Designing a minibinder against human alkB homolog 3

This site poses a mixed chemical problem: its strands present polar backbone groups that need hydrogen-bond partners, right beside greasy side chains that are best shielded from water. The target is the Fe2OG dioxygenase domain of human alpha-ketoglutarate-dependent dioxygenase alkB homolog 3, and the binder has 65 residues.

Target sequence: TFNSLLCNLYRNEKDSVDWHSDDEPSLGRCPIIASLSFGATRTFEMRKKPPPEENGDYTYVERVKIPLDHGTLLIMEGATQADWQHRVPKEYHSREPRVNLTFRTVY

Starting binder: MEGKVFFPYRDDEKGIEIIVRQVEVYEEDGEEWVRIEVSYNGRVIVYLDLPADKAEENIKIEVVQ

Backbone model:
Amino acid sequence: TFNSLLCNLYRNEKDSVDWHSDDEPSLGRCPIIASLSFGATRTFEMRKKPPPEENGDYTYVERVKIPLDHGTLLIMEGATQADWQHRVPKEYHSREPRVNLTFRTVY
Amino acid sequence: MEGKVFFPYRDDEKGIEIIVRQVEVYEEDGEEWVRIEVSYNGRVIVYLDLPADKAEENIKIEVVQ
Repeated sequence: TFNSLLCNLYRNEKDSVDWHSDDEPSLGRCPIIASLSFGATRTFEMRKKPPPEENGDYTYVERVKIPLDHGTLLIMEGATQADWQHRVPKEYHSREPRVNLTFRTVY
Repeated sequence: MEGKVFFPYRDDEKGIEIIVRQVEVYEEDGEEWVRIEVSYNGRVIVYLDLPADKAEENIKIEVVQ
């Protein structure tokens, strides 16, 4: 059961969120995160974190791109926040606004 | 508490209106709780239930930069 909401407005193609993980301790281990998108499509990117011995080198890591169209529900769970980063990069073409609703459980 | 995000499209599509509002206050196990209603264009999509003292911290509306 979710007990938190973050509602994010992306006004245009220049609004962006850089690489990060939702790995705050208050989210617990293996958080379940639901993302519901409305409006303009934006690309959601994920990249796998390198092993510690590679000292943060992202050259050879697995990457995924997911278009988040209007009405898309994306669920992240399991080891996703521990093993992956995600972002919504700036885009080079004009974009109409997008609203994203992120639901999480905070302990 | 109540929050609102709204923007119109320029073409035939409707705007997007997200309404986040407190619709109930109740007691459970000696603690005050609130029910938050989240709706999209007049349709309820989810209810969130949480302790009343966590509502401001747990419910946020932001513009990404």

All structures, and every verdict on whether a mutation strengthens, weakens or maintains binding, come from computation rather than measurement. Each variant is made from and compared with the baseline, the best design so far. Mutations are always in the binder, and target residues are labelled as such.

Problem: What do F7→K, N58→Q and V64→R do to the starting design?

Solution: They are predicted to be severely damaging. Binder F7 originally rests against target L9, P97, R98 and V99, N58 hydrogen-bonds to the backbone of target N3, and V64 nestles by target Y10 and V17. The variant cannot be placed reliably. Charges at two nonpolar contacts may be responsible, but no mutation is isolated.

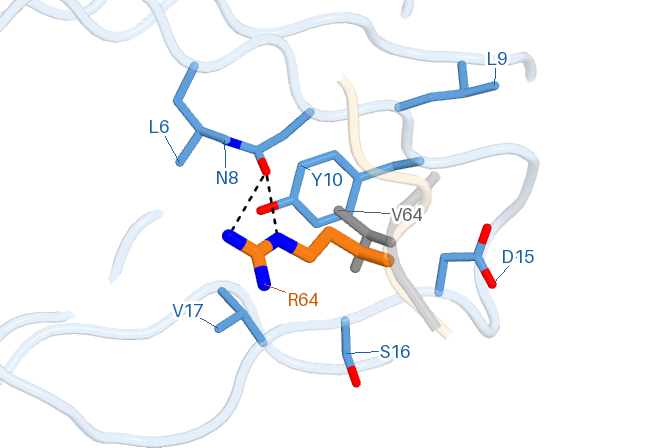
V64→R near target N8, Y10 and V17, with the old side chain gray, the new one orange and target residues blue. The close-ups each come from a single predicted structure, whose polar contacts are dashed; the text follows the consensus of the predictions, so the two can differ.

Problem: How does I59→Y, in the binder's fifth strand, fare?

Solution: It is far inferior by the score. Isoleucine touches target S4, whereas tyrosine leaves no dependable model of the complex. Its neighbors pair with the target's backbone, so a bulky ring may disturb that alignment.

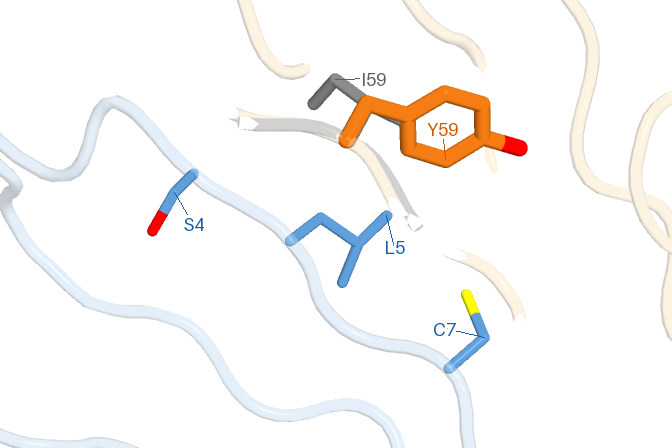
I59→Y beside target S4, L5 and C7.

Problem: What follows from Y40→W with K60→F?

Solution: Much weaker binding is predicted. Y40, in the binder's third strand, hydrogen-bonds to target H70 and touches target F38. Tryptophan keeps the latter contact but trades the histidine for target G39, P97, R98 and V99 as the binder shifts. Binder F60 retains its backbone bonds and adds contact with target L6. Losing the tyrosine bond is a plausible cause, though either mutation could contribute.

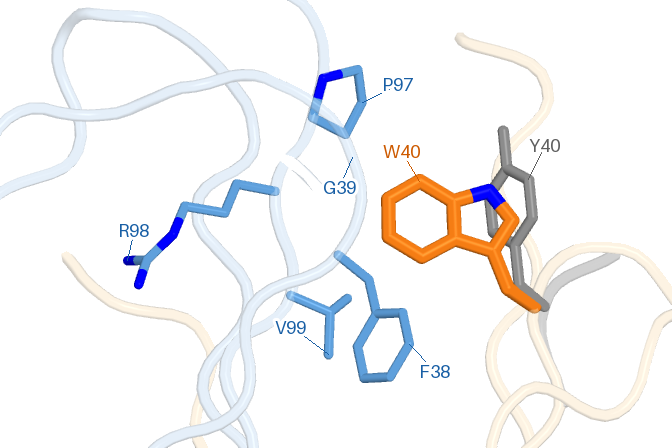
Y40→W with target F38, G39 and P97, the old binder overlaid on the new pose.

Problem: How do L48→V and N58→L compare with the baseline?

Solution: The pair is predicted to be tolerated, without displacing the baseline. In the fourth strand, binder residue 48 keeps target F103 and exchanges target F2 for N3. In the binder's helix, L58 loses the hydrogen bond to target N3 but reaches target V106, so new packing may offset the losses.

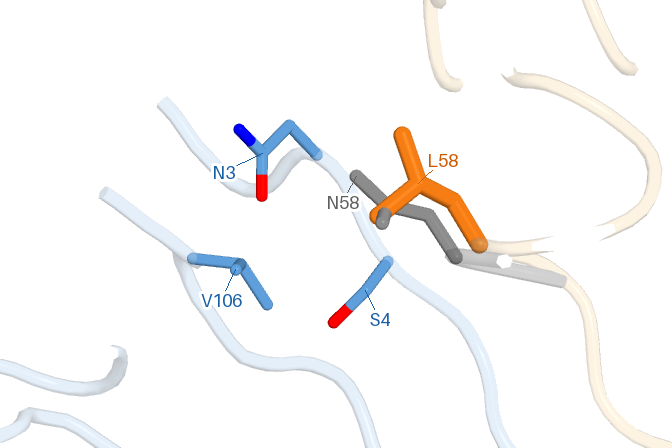
N58→L among target N3, S4 and V106.

Problem: What is the effect of Y9→F, in the first strand?

Solution: The variant is about level by the score and is set aside. Tyrosine hydrogen-bonds to the backbone of target G39, while phenylalanine lacks the hydroxyl and finds no lasting contact. That bond seems dispensable, perhaps because binder F7 and P8 pick up contacts.

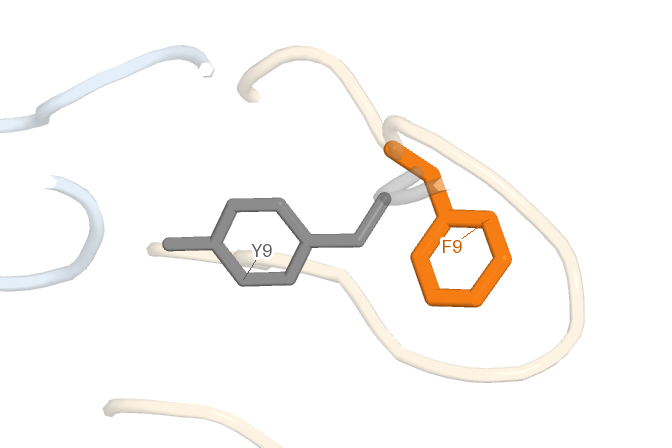
Y9→F, with the old binder overlaid on the new pose.

Problem: What does V64→P do in the binder's terminal loop?

Solution: Predicted binding hardly changes, and the baseline stays. Proline still touches target N8, Y10 and V17, but valine's backbone bonds to target L9 and R11 disappear. Proline has no amide hydrogen to donate, though its rigidity may compensate.

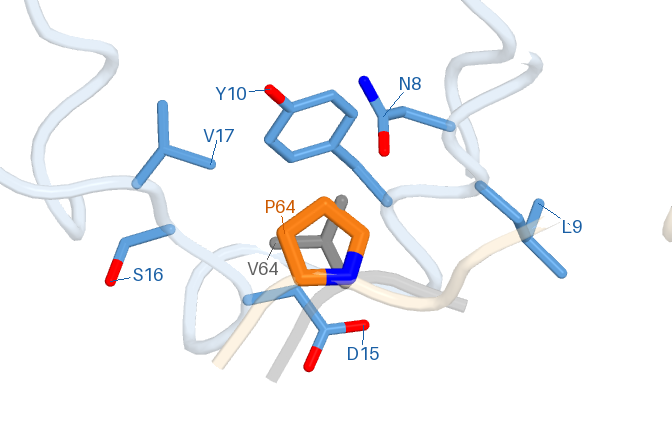
V64→P near target N8, L9, Y10 and V17.

Problem: How does the design respond to I18→D and V63→F?

Solution: It is expected to bind far more weakly, and no trustworthy pose emerges. In the baseline, second-strand I18 lies against target F38 and L101, and binder V63 against target L9 and R11. Burying a carboxylate in that greasy patch is probably costly, but the phenylalanine may also hurt.

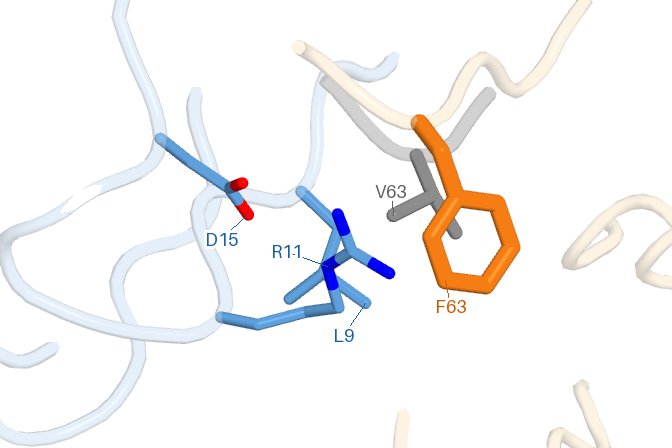
V63→F with target L9, R11 and D15.

Problem: What comes of combining Y9→L, I16→E and I59→W?

Solution: Heavy damage is predicted. The original residues touch target G39, F38 and S4, respectively, and their replacements cannot be located with confidence. Both a charge beside target F38 and a large ring at binder position 59 are suspects.

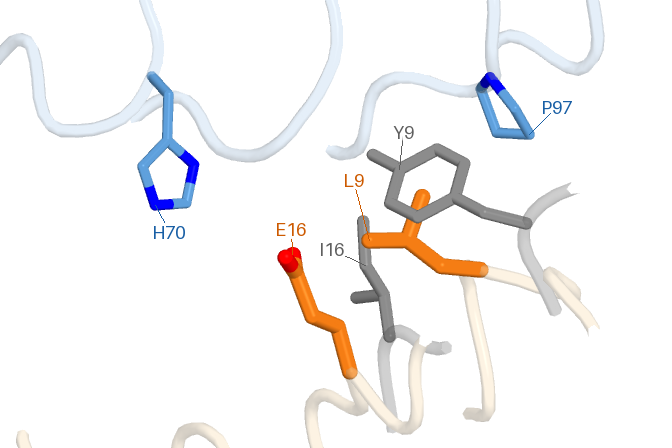
Y9→L and I16→E with target H70 and P97, the old binder overlaid on the new pose.

Problem: Where do F7→N, V20→Y and I61→Y leave the design?

Solution: By the score, it is greatly inferior. Binder F7 loses its ring, while V20 and I61, which meet target L5 and C7 respectively, each gain one. Hydrophobic packing may be upset, but the complex is too uncertain to show how.

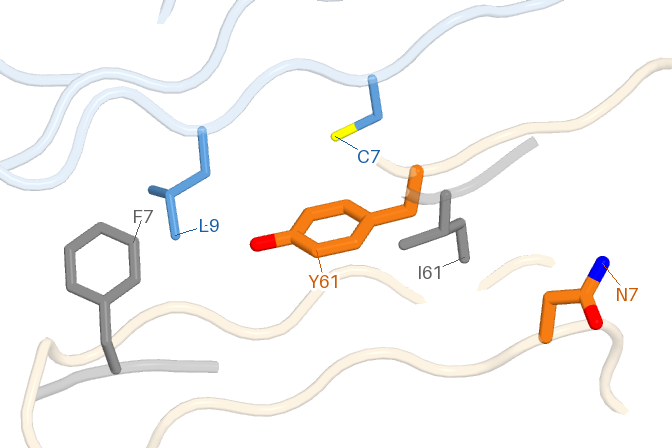
F7→N and I61→Y with target C7 and L9, the old binder overlaid on the new pose.

Problem: What happens with I16→Y and I59→W?

Solution: The variant is predicted to bind much more weakly. The isoleucines' contacts with target F38 and S4 give way to an unsettled pose. Every variant with an aromatic residue at binder position 59 fares badly, suggesting limited room there, although I16→Y cannot be judged separately.

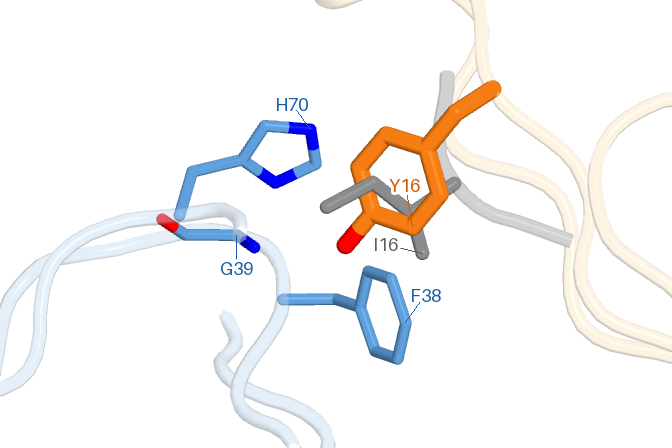
I16→Y with target F38, G39 and H70, the old binder overlaid on the new pose.

Problem: How does L50→S, in the fourth strand, fare?

Solution: It is predicted to be advantageous and enters the baseline. Leucine touches target N3, whereas serine has no persistent partner. Binder I16 gains target H70, but I18 loses target L101, and hydrogen bonds to target N3 and R11 vanish. These contacts do not explain the gain.

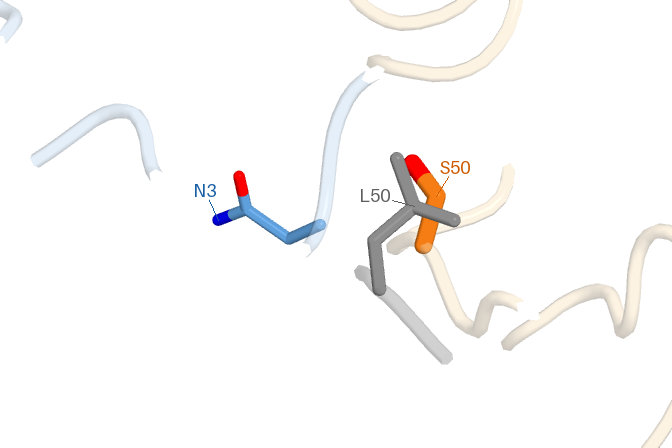
L50→S beside target N3.

Problem: What does E62→D do in the fifth strand?

Solution: The variant is inferior by the score. Both residues form backbone bonds with target C7 and L9, but only glutamate leans on target L6. Since charge is conserved, aspartate's shorter reach or poorer strand propensity is a likely cause.

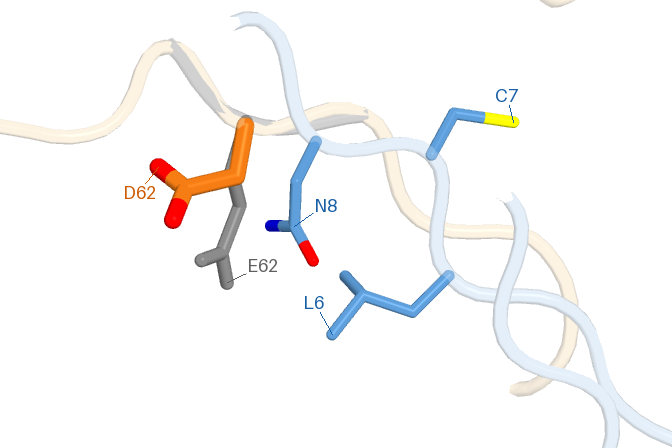
E62→D alongside target L6, C7 and N8.

Problem: What is the effect of V63→F alone?

Solution: It is predicted to be highly damaging. Valine in this baseline touches target R11, while phenylalanine meets target L9 instead. Farther away, binder I16 moves from target H70 to V99. The ring may be too large to fit without rearranging the interface.

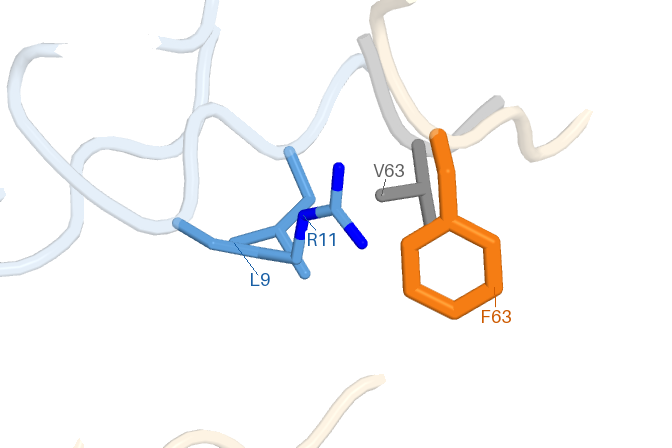
V63→F with target L9 and R11.

Problem: How do M1→Q, E62→Q and V64→L perform together?

Solution: They are predicted to be tolerated, but are not retained. Binder residue 1 has no stable target contact in either form. Binder Q62 keeps its backbone bonds but loses target L6, and L64 gives up packing against target L9 and D15 through V17. New hydrogen bonds to target R11 and S16 may balance this.

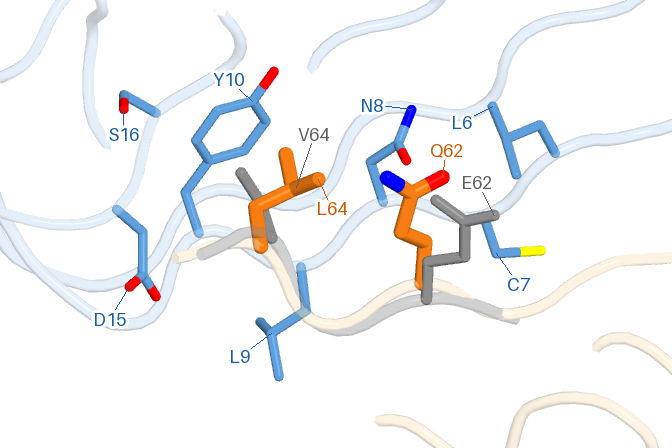
V64→L and E62→Q with target L6, N8, Y10 and S16.

Problem: And what of E62→Q by itself?

Solution: Predicted binding is about the same, so the baseline stands. Glutamine preserves the backbone bonds and the contact with target L6, and adds a hydrogen bond to target N8. Taken with the aspartate variant, this suggests that length matters more than charge here.

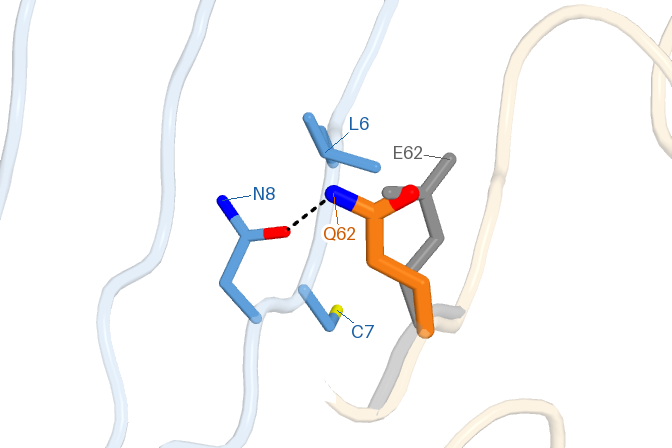
E62→Q alongside target L6, C7 and N8.

Problem: What does V64→P do now that the binder carries S50?

Solution: Tighter binding is predicted, and proline joins the baseline. It relinquishes target L9 and D15 but stays against target N8, Y10, S16 and V17. Binder P64 and Q65 both form backbone bonds with target S16. The earlier proline variant does not gain these, which may explain the different outcomes.

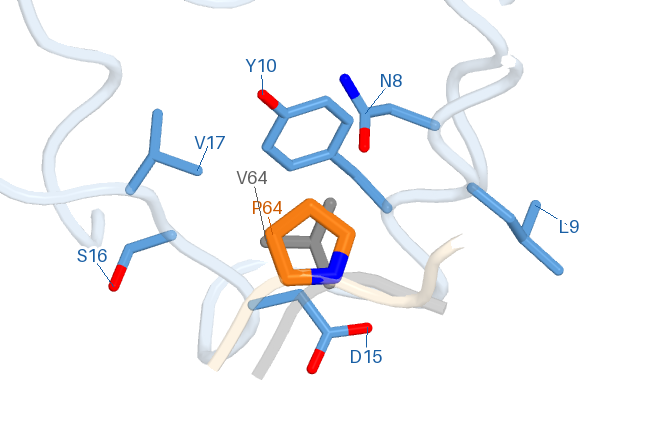
V64→P near target N8, Y10, S16 and V17.

Problem: What results from S50→M with E62→Q?

Solution: The pair is slightly superior by the score, and both are carried forward. Unlike serine, methionine grazes target N3, and binder N58 regains its bond to that residue's backbone. Binder Q62 keeps glutamate's contacts. The restored bond may help, but neither mutation is tested alone on this baseline.

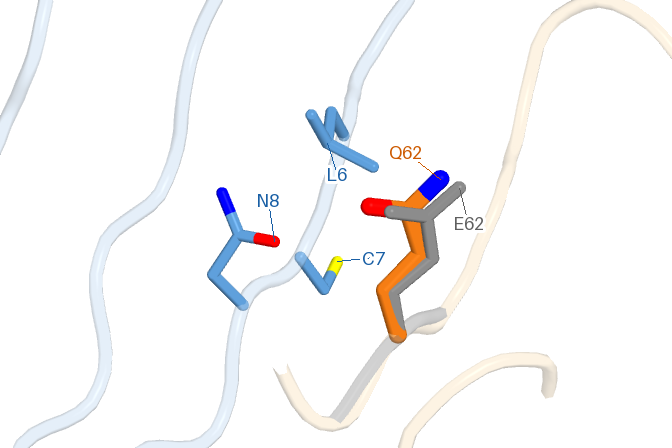
E62→Q next to target L6, C7 and N8.

Problem: How do Y9→F, K14→Q and I61→V compare with the baseline?

Solution: A slight advantage is predicted, and all three are kept. Binder F9 adds target P97 to the tyrosine's contacts with target L9 and V99. In a binder loop, K14 touches only target E96, while Q14 also meets target G39 and hydrogen-bonds to the backbone of target A40 and P97. Binder residue 61 stays against target C7. The extra packing and bonds may both help, but credit cannot be divided.

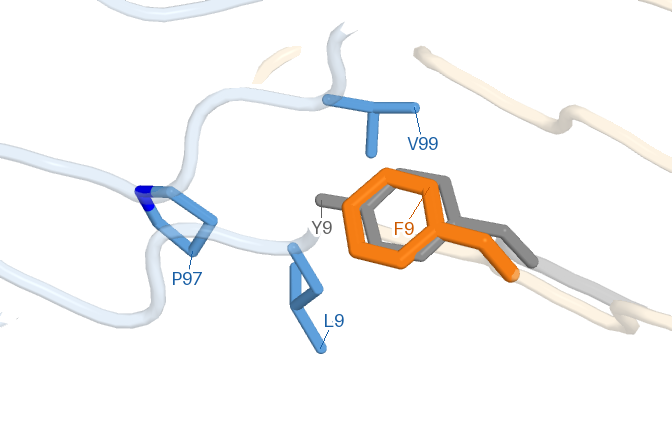
Y9→F with target L9, P97 and V99.

This last variant is the best overall, far superior to the start by the score, with a confidently modelled interface. It carries Y9→F, K14→Q, L50→M, I61→V, E62→Q and V64→P.

Final binder: MEGKVFFPFRDDEQGIEIIVRQVEVYEEDGEEWVRIEVSYNGRVIVYLDMPADKAEENIKVQVPQ

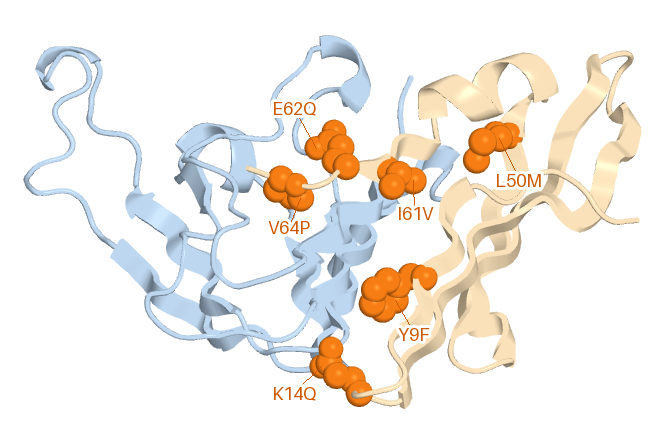
The final complex, with the target pale blue, the binder pale orange and side chains that differ from the start as orange spheres.

The predictions favor a binder that pairs with the target's strand, using the backbone of binder positions 58, 60 and 62 to bond with target L5, C7 and L9. Position 62 suits glutamate or glutamine. Compact branched side chains suit binder positions 59, 61 and 63, and proline at 64 is favored in a setting where the tail pairs with target S16.

Beside this pairing, the favored design supplies a nonpolar cover: binder F7 and F9 over target C7, L9 and V99, I18 against target F38, V20 against target L5, and V46 and L48 against target F103. Polar contacts complete it, with binder Y40 bonding to target H70 and binder Q14 to nearby target backbone.

The predictions most directly disfavor aromatic rings at binder positions 59 and 63 and aspartate at 62. Polar or charged replacements at 7, acids at 16 or 18, and tryptophan at 40 also look risky, although that evidence comes only from combined mutations.